Nanobody design against a flavin reductase-like protein

The starting design is a nanobody (VHH) directed at a flavin reductase-like domain-containing protein from Pseudomonadota.

Target sequence: MEFDTRSLRDALGLFVTGVTVITARNEAGVPFGVTANSFNSVSMDPPLILWSLSRASRNVSAFKKAEHFCVHILRENQQELSRRFAMSDIDKFEGMEFEPGAGGVPILPGSAARLECRTYAQHDGGDHVIFLGEVIRIAADHDARPLLFHGGRYAVLSDTINS

Starting binder sequence: QVQLQESGGGLVQAGGSLRLSCAASGTNFEDDAFGWYRQAPGKERELVASIVSEGFKYYADSVKGRFTISRDNAKNTVYLQMNSLKPEDTAVYYCAVQALDPYRLDLGKKYWGQGTQVTVSS

This is the structural model for those sequences.
């Protein structure tokens, strides 16, 4: 290769993203979830989104089997929720209130938007799995300001250009 | 280079207290999540406590109410206050950090300290 992995990661980190928490239930009905910043839209008809997850994640096998998942687009004040769902080895749902969504998946409070999805397709993405979801239910707070991720740091929106 | 250095272990009688310290360098200390793990002889390493912020701390059931995790951002140091120690708490205790990846939140990497021995005699 003409570049090393660190150089690639640093370059990719210049692309600002939102932050999501994606939730589902495993085959035993136990809730699980992960933080992801790989979310993007795919299609309007059918309404599709994508995200991807490292094959090293303890959750990848459960997501591959999940028939439903919920994408929570995080609000600017949800940095701690993002860190919580990025951790390993903890019960991420301990002490948390959540409601059942489509397919019984956990719906977390406080997000800027949530997209309840039926799993549409899965694709090989090298050391990641690409998940496509068909959006079947939405909720959004259109006044919300999103949590951002850029250069390995959390950030928030500034004013619009020329404000 | 991420480096974590534990200190404060030792021998203590059951019912006693110890405070472990973990000095961190090479991390984005205020943004990263820290944890204490322990490993008893013949057992797998297990999470004891973790801290993201003062508003979010996790404790294993076996230590709830006895152990307290905290952090001092000015000193880049994480603490584990261990009270009411039991012989079952005997283990090597490791500090760990889950560092954010500059590109992907699902690629964070865990780094470990060298460990400090805690021995609780009956």
């Amino acid at each position: 290769m003409e570049f090393d992995t660190r150089s690639l990661r640093d370059a990719l980190g210049l692309f600002v993203t939102g932050v999501t928490v994606i939730t589902a239930r495993n085959e035993a009905g136990v809730p699980f979830g992960v933080t992801a910043n790989s979310f993007n839209s795919v299609s309007m008809d059918p309404p599709l989104i994508l995200w991807s997850l490292s094959r090293a994640s303890r959750n990848v096998s459960a997501f591959k089997k999940a028939e439903h998942f919920c994408v929570h687009i995080l609000r600017e004040n949800q940095q701690e929720l993002s860190r919580r769902f990025a951790m390993s080895d903890i019960d991420k749902f301990e002490g948390m209130e959540f409601e059942p969504g489509a397919g019984g998946v956990p719906i977390l409070p406080g997000s800027a938007a949530r997209l309840e999805c039926r799993t549409y397709a899965q694709h090989d993405g090298g050391d990641h799995v690409i998940f496509l979801g068909e959006v079947i239910r939405i909720a959004a707070d259109h006044d919300a300001r999103p949590l951002l991720f850029h250069g390995g740091r959390y950030a928030v929106l500034s004013d619009t250009i020329n404000s | 280079q991420v480096q974590l250095q534990e200190s404060g272990g030792g021998l203590v009688q059951a019912g006693g207290s110890l405070r472990l310290s973990c000095a961190a360098s090479g991390t984005n200390f205020e943004d990263d999540a820290f944890g204490w793990y322990r490993q008893a002889p013949g057992k797998e390493r297990e999470l004891v406590a973790s801290i993201v912020s003062e508003g979010f701390k996790y404790y294993a059931d076996s230590v709830k109410g006895r152990f307290t995790i905290s952090r001092d951002n000015a000193k880049n140091t994480v603490y584990l206050q261990m009270n009411s120690l039991k012989p079952e708490d005997t283990a090597v205790y490791y500090c760990a950090v889950q560092a954010l990846d500059p590109y992907r939140l699902d690629l964070g990497k865990k780094y470990w300290g060298q460990g400090t021995q805690v021995t609780v005699s009956s």

Residues are numbered sequentially along each chain, without an antibody numbering scheme. All structures and binding effects here are computed from predicted interfaces, and none is measured.

The binder's CDR3 loop lies across a surface of mixed character. Its Asp101 pairs with target Arg9, Leu105 nestles against target Val19, Thr35 and Phe149, and Arg104 and Asp106 hydrogen-bond to target His128. CDR1 and CDR2 meet the target helix bearing Glu80, Arg83 and Arg84 and the loop that follows it, while framework residues reach target Asp89 and Glu94. Each step makes one or two replacements in the parent sequence, meaning the best design so far, and is judged against it.

Step 1. Asp31Thr + Ala33Val in the binder is predicted to leave binding about as it is. Both positions are in CDR1. Thr31 keeps the backbone hydrogen bond to target Arg83 but gives up the aspartate's salt bridges to Arg83 and Arg153. Val33 touches target Met87, as alanine does. The salt bridges may be worth little, or the valine may offset their loss. The parent sequence stays the same.

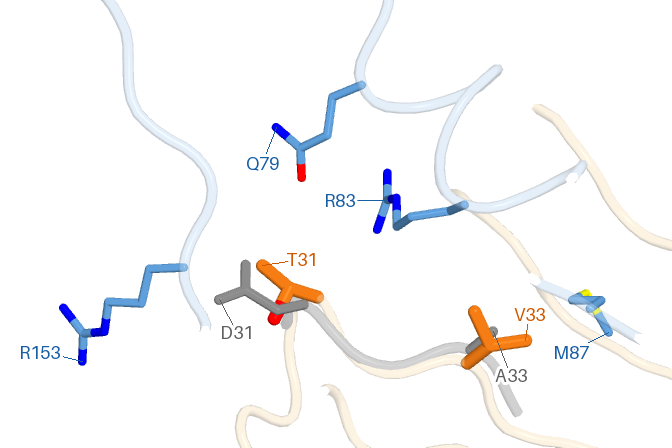
Asp31Thr + Ala33Val near target Gln79, Arg83, Met87 and Arg153, with old side chains in gray, new ones in orange and target residues in blue. These views use one predicted model apiece and draw its polar contacts as dashes; a bond that most other predictions lack is treated as absent in the text.

Step 2. In the models, Glu30Asp + Tyr58Lys appears to compromise binding. Asp30 in CDR1 retains the backbone hydrogen bond to target Arg83. In CDR2, position 58 trades an aromatic contact with target Ile90 for a salt bridge to Glu94, while binder Lys64 loses its own bridge to that glutamate. The new lysine seems only to take over an existing charge pair, although either replacement could be responsible for the decline. Neither is kept.

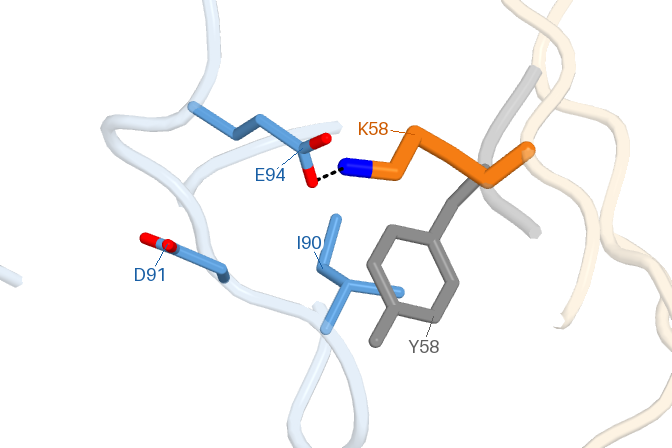
Tyr58Lys beside target Ile90, Asp91 and Glu94.

Step 3. Predicted binding under Asp101Thr is severely impaired. This CDR3 position loses its salt bridge to target Arg9, the threonine settles against Phe149, and the pose shifts. Binder Pro102 and Tyr103 lose their backbone hydrogen bonds to target Gly152 and Asn37, and Tyr103 leaves Leu12. Binder Asp106 picks up Arg9, but the acid at 101 appears to help position the loop in a way that this new pairing cannot. Asp101 stays.

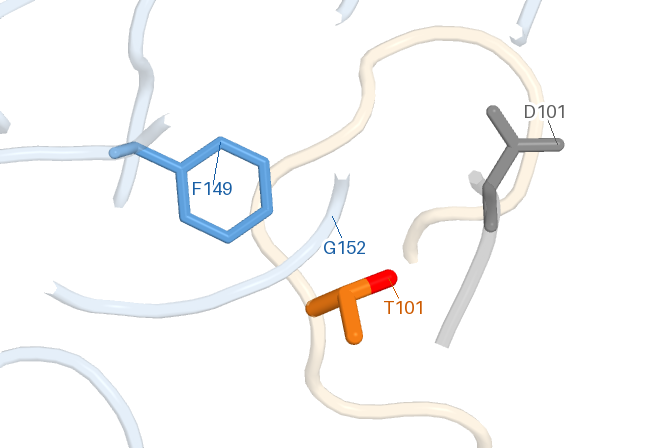
Asp101Thr near target Phe149 and Gly152, with the old binder overlaid on the new pose.

Step 4. When Asn28Glu + Pro102Gln is introduced into the parent sequence, predicted binding is essentially unchanged. Glu28 in CDR1 adds a salt bridge to target Arg153, which the asparagine already touches. Gln102 in CDR3 keeps the hydrogen bond to target Gly152, plausibly because it runs between backbones and needs no particular side chain. The extra charge pair brings no evident net gain, and the pair is not carried forward.

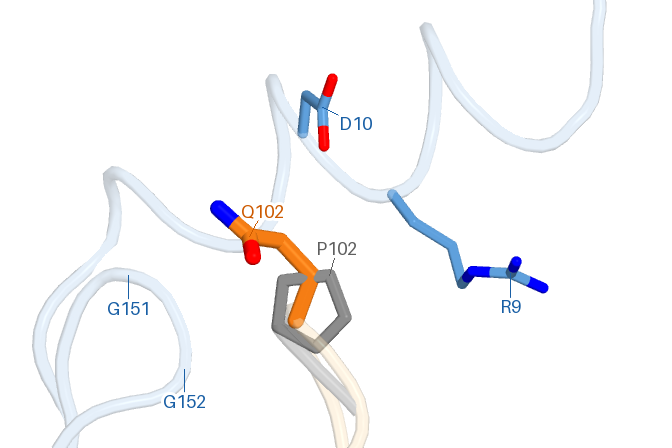
Pro102Gln with target Arg9, Asp10, Gly151 and Gly152.

Step 5. Gln98Trp + Gly108Leu in the binder is predicted to strengthen binding. Both CDR3 positions contribute little beforehand: Gln98 only grazes target Ala86 and Ser88, and Gly108 has no lasting partner. Now Trp98 lies against target Met87 and hydrogen-bonds to Ser88, while Leu108 covers Ala86. Burying this partly nonpolar patch probably outweighs the losses elsewhere, which include binder Tyr58's contact with target Ile90 and the backbone bond from binder Pro102 to target Gly152. The credit belongs to the pair, and both enter the parent sequence.

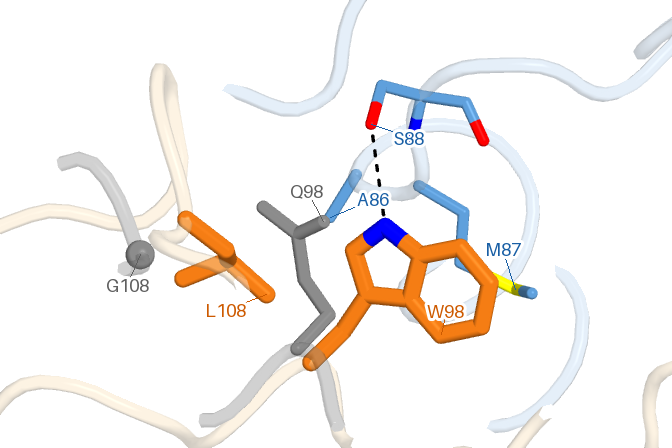
Gln98Trp + Gly108Leu at target Ala86, Met87 and Ser88.

Step 6. Lys110Gln appears computationally to be neutral. Lys110, late in CDR3, forms a salt bridge with target Asp89, whereas glutamine merely brushes Ser88 and Asp89. A salt bridge that is open to water often adds little, which may be the case here. The parent sequence retains lysine.

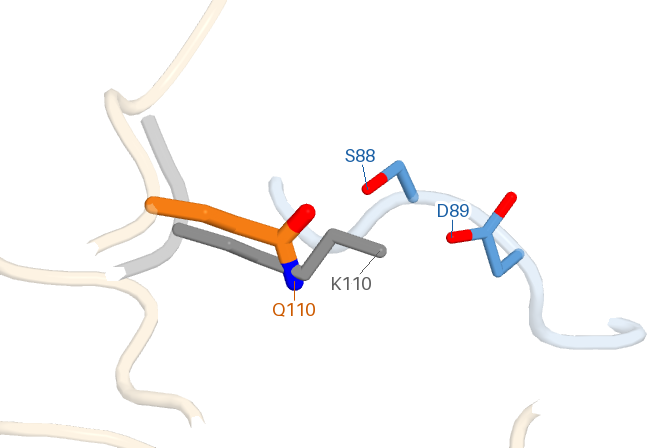
Lys110Gln next to target Ser88 and Asp89.

Step 7. Modelled binding under Ala33Ser is improved. The CDR1 residue rests against target Met87 both before and after, and no new hydrogen bond appears. Serine adds a hydroxyl while remaining small, but the contacts do not explain the gain. Ser33 joins the parent sequence.

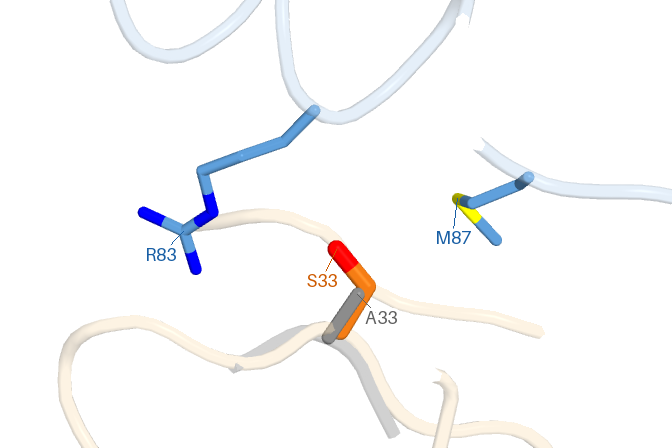
Ala33Ser near target Arg83 and Met87.

Step 8. When Tyr58Gln is introduced into the parent sequence, predicted binding improves. By this point the CDR2 tyrosine simply leans on target Glu94. Glutamine contacts both Asp91 and Glu94, hydrogen-bonding to the backbone of the first and also to the second. Binder Lys64 loses its bridge to Glu94, as in step 2, but here the replacement also engages the target backbone. A neutral amide that can donate and accept hydrogen bonds seems to suit this loop better than the ring or the lysine. Gln58 is carried forward.

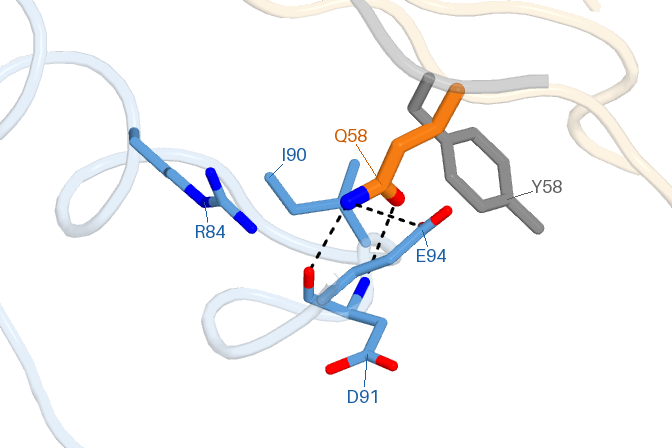
Tyr58Gln among target Arg84, Ile90, Asp91 and Glu94.

Step 9. Asp106Met in the binder is predicted to weaken binding. Asp106 in CDR3 sits against target Leu53 and hydrogen-bonds to His128 and the Ser54 backbone. Methionine touches a broader surface, taking in target Ala36, Ser52, Leu53 and Ser54, but makes neither bond. Binder Arg104 also loses its hydrogen bond to His128. The added nonpolar contact apparently cannot pay for the disrupted polar network, and Asp106 stays.

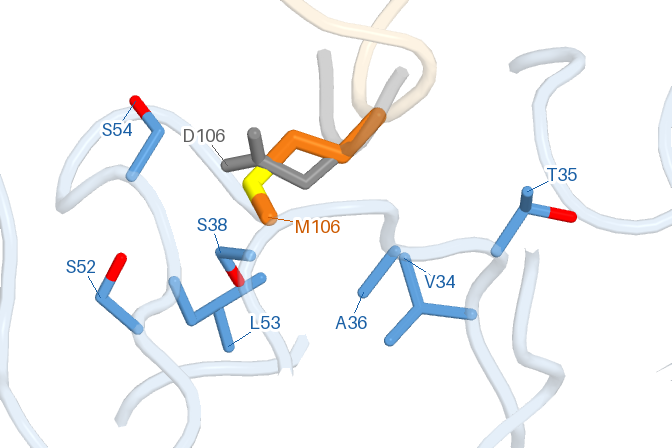
Asp106Met with target Ala36, Ser52, Leu53, Ser54 and nearby residues.

Step 10. In the predictions, Phe56Ser appears to make little difference to binding. The CDR2 phenylalanine lies along target Arg84, while serine scarcely reaches Arg84 or Glu80. Binder Gln58 loses its hydrogen bond to target Glu94 as Lys64 regains its salt bridge there. The ring seems dispensable, perhaps helped by that exchange. The parent sequence keeps Phe56.

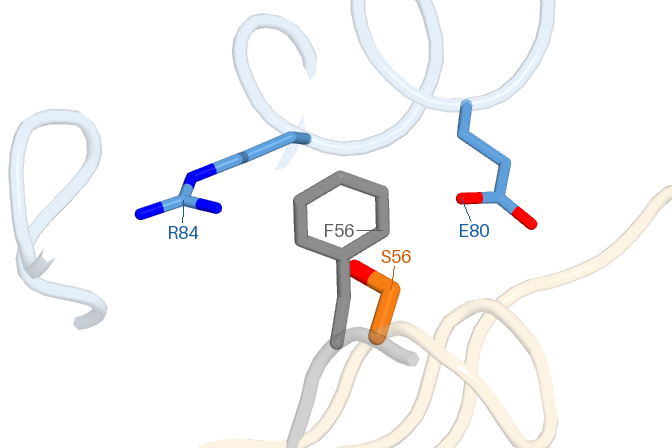
Phe56Ser beside target Glu80 and Arg84.

Step 11. Predicted binding under Asn28Leu + Asp101Tyr is impaired. Leu28 in CDR1 drops the contact with target Arg153 and finds no stable substitute. Tyr101 in CDR3 still lies against target Arg9 but cannot form the salt bridge. Together with step 3, this suggests that the negative charge at 101 matters, though Leu28 may share the cost. Both replacements are discarded.

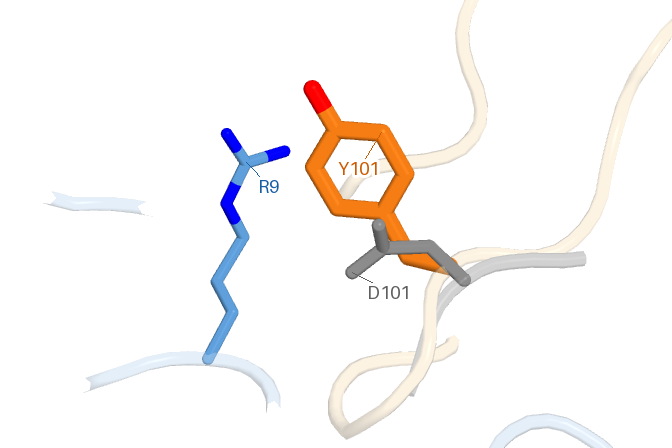
Asp101Tyr against target Arg9.

Step 12. When Leu100Arg + Tyr103Phe is introduced into the parent sequence, computed binding is weakened. In CDR3, Leu100 contacts target Gly152 and Tyr154. Arginine keeps Tyr154 and reaches Phe149, but brings a positive charge close to target Arg83. Phe103 preserves the tyrosine's contacts with target Arg9 and Leu12 and its backbone bond to Asn37. Repulsion at position 100 is therefore the likelier cause, although neither replacement is tested alone. The parent sequence is unchanged.

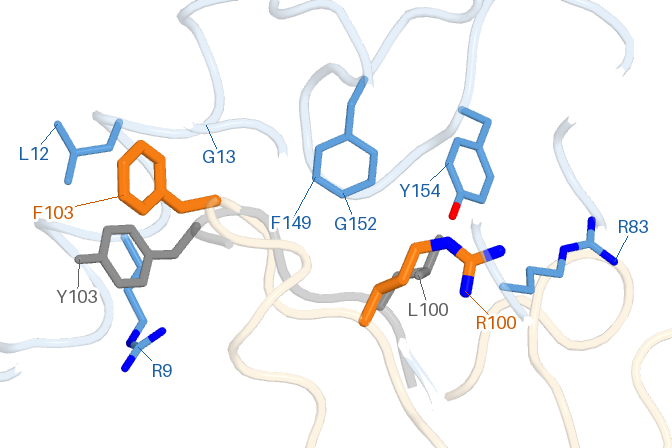
Leu100Arg + Tyr103Phe with target Arg9, Leu12, Arg83, Phe149, Gly152 and Tyr154.

Step 13. Glu30Asp in the binder is predicted to leave binding much as it is. The CDR1 residue loses its backbone hydrogen bond to target Arg83 and only skims Gln79 and Arg83, so that bond seems to matter little. This also points toward Tyr58Lys as the liability in step 2, with the caveat that the parent sequence has since changed. Glu30 is retained.

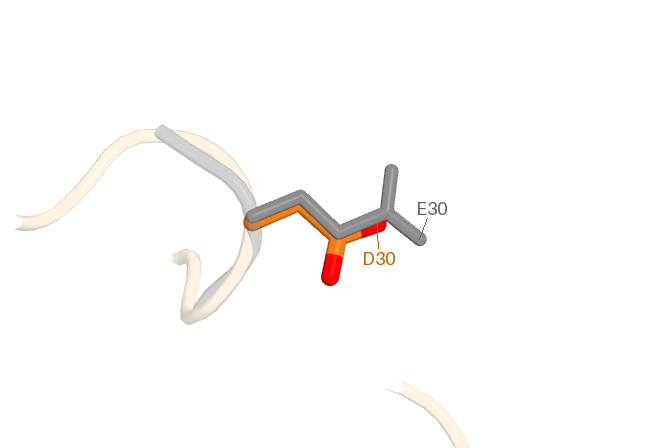
Glu30Asp, with no target residue near enough to be drawn.

Step 14. In the models, Val52Gln + Leu108Trp appears to compromise binding severely. Val52 in CDR2 fits against target Glu80, Arg83 and Met87, with a backbone hydrogen bond to Arg83. Glutamine loses that bond and touches Arg84 and Met87. Trp108 in CDR3 spreads beyond target Ala86 to Arg83 and Tyr154, hydrogen-bonding to the latter. The pose shifts, binder Asn28 and Asp31 lose target Arg153, and binder Ser53 loses its bond to target Glu80. One or both larger side chains probably crowd the helix, and neither is kept.

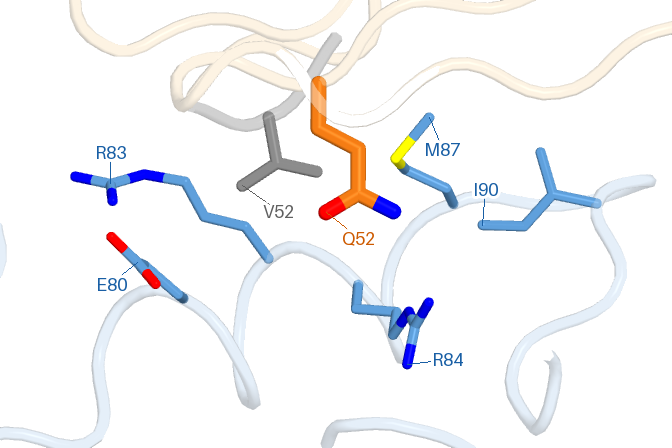
Val52Gln among target Glu80, Arg83, Arg84, Met87 and Ile90.

Step 15. Predicted binding under Asp106Leu is greatly impaired. Leucine contacts target Ala36, Leu53 and Ser54 but, like methionine, forfeits the hydrogen bonds to His128 and the Ser54 backbone. Both results suggest that this CDR3 site needs a hydrogen-bond acceptor. The branched leucine may be harder to accommodate than flexible methionine, though the contacts do not settle the difference. Asp106 remains.

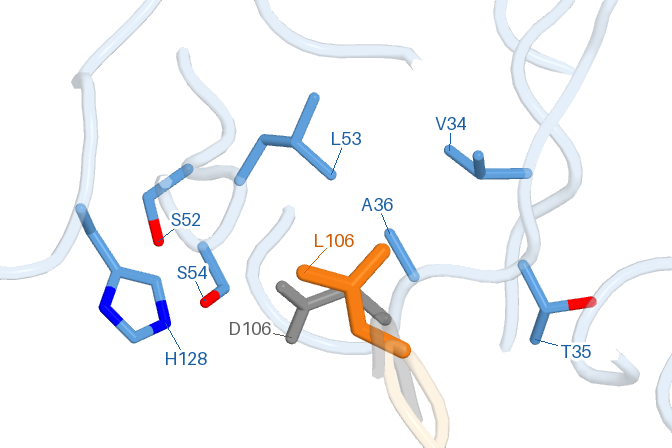
Asp106Leu with target Ala36, Leu53, Ser54, His128 and nearby residues.

The best design overall is the parent sequence from step 8, carrying Ala33Ser + Tyr58Gln + Gln98Trp + Gly108Leu. It is predicted to bind far better than the start, and its interface is modelled with confidence.

Final binder sequence: QVQLQESGGGLVQAGGSLRLSCAASGTNFEDDSFGWYRQAPGKERELVASIVSEGFKQYADSVKGRFTISRDNAKNTVYLQMNSLKPEDTAVYYCAVWALDPYRLDLLKKYWGQGTQVTVSS

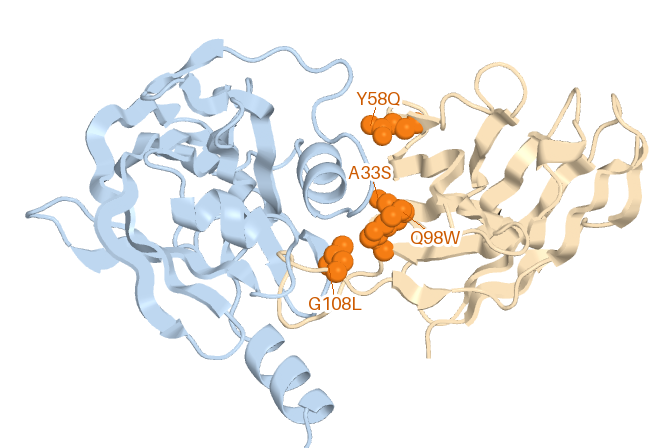
The final complex, with the target in pale blue, the binder in pale orange and side chains that differ from the start as orange spheres.

For this target, the predictions favor a binder that keeps two CDR3 aspartates: Asp101 facing target Arg9, and Asp106 facing His128 and the Ser54 backbone. Between them, an aromatic residue at 103, Arg104 and the nonpolar Leu105 persist at the interface, though the last two are never varied. The target stretch from Ala86 to Ser88 is best covered by binder Trp98 and Leu108 together, with a small serine at 33 beside Met87. Target Asp91 and Glu94 favor a neutral amide at binder position 58.

Binder positions 30, 56 and 110 look tolerant of the replacements tried, and the added salt bridges at 28 and 58 come with no predicted gain. The models argue against removing the acid at 101, putting a hydrophobic side chain at 106, or enlarging 52 and 108 together. More tentatively, they also disfavor lysine at 58 and a positive charge at 100, close to target Arg83.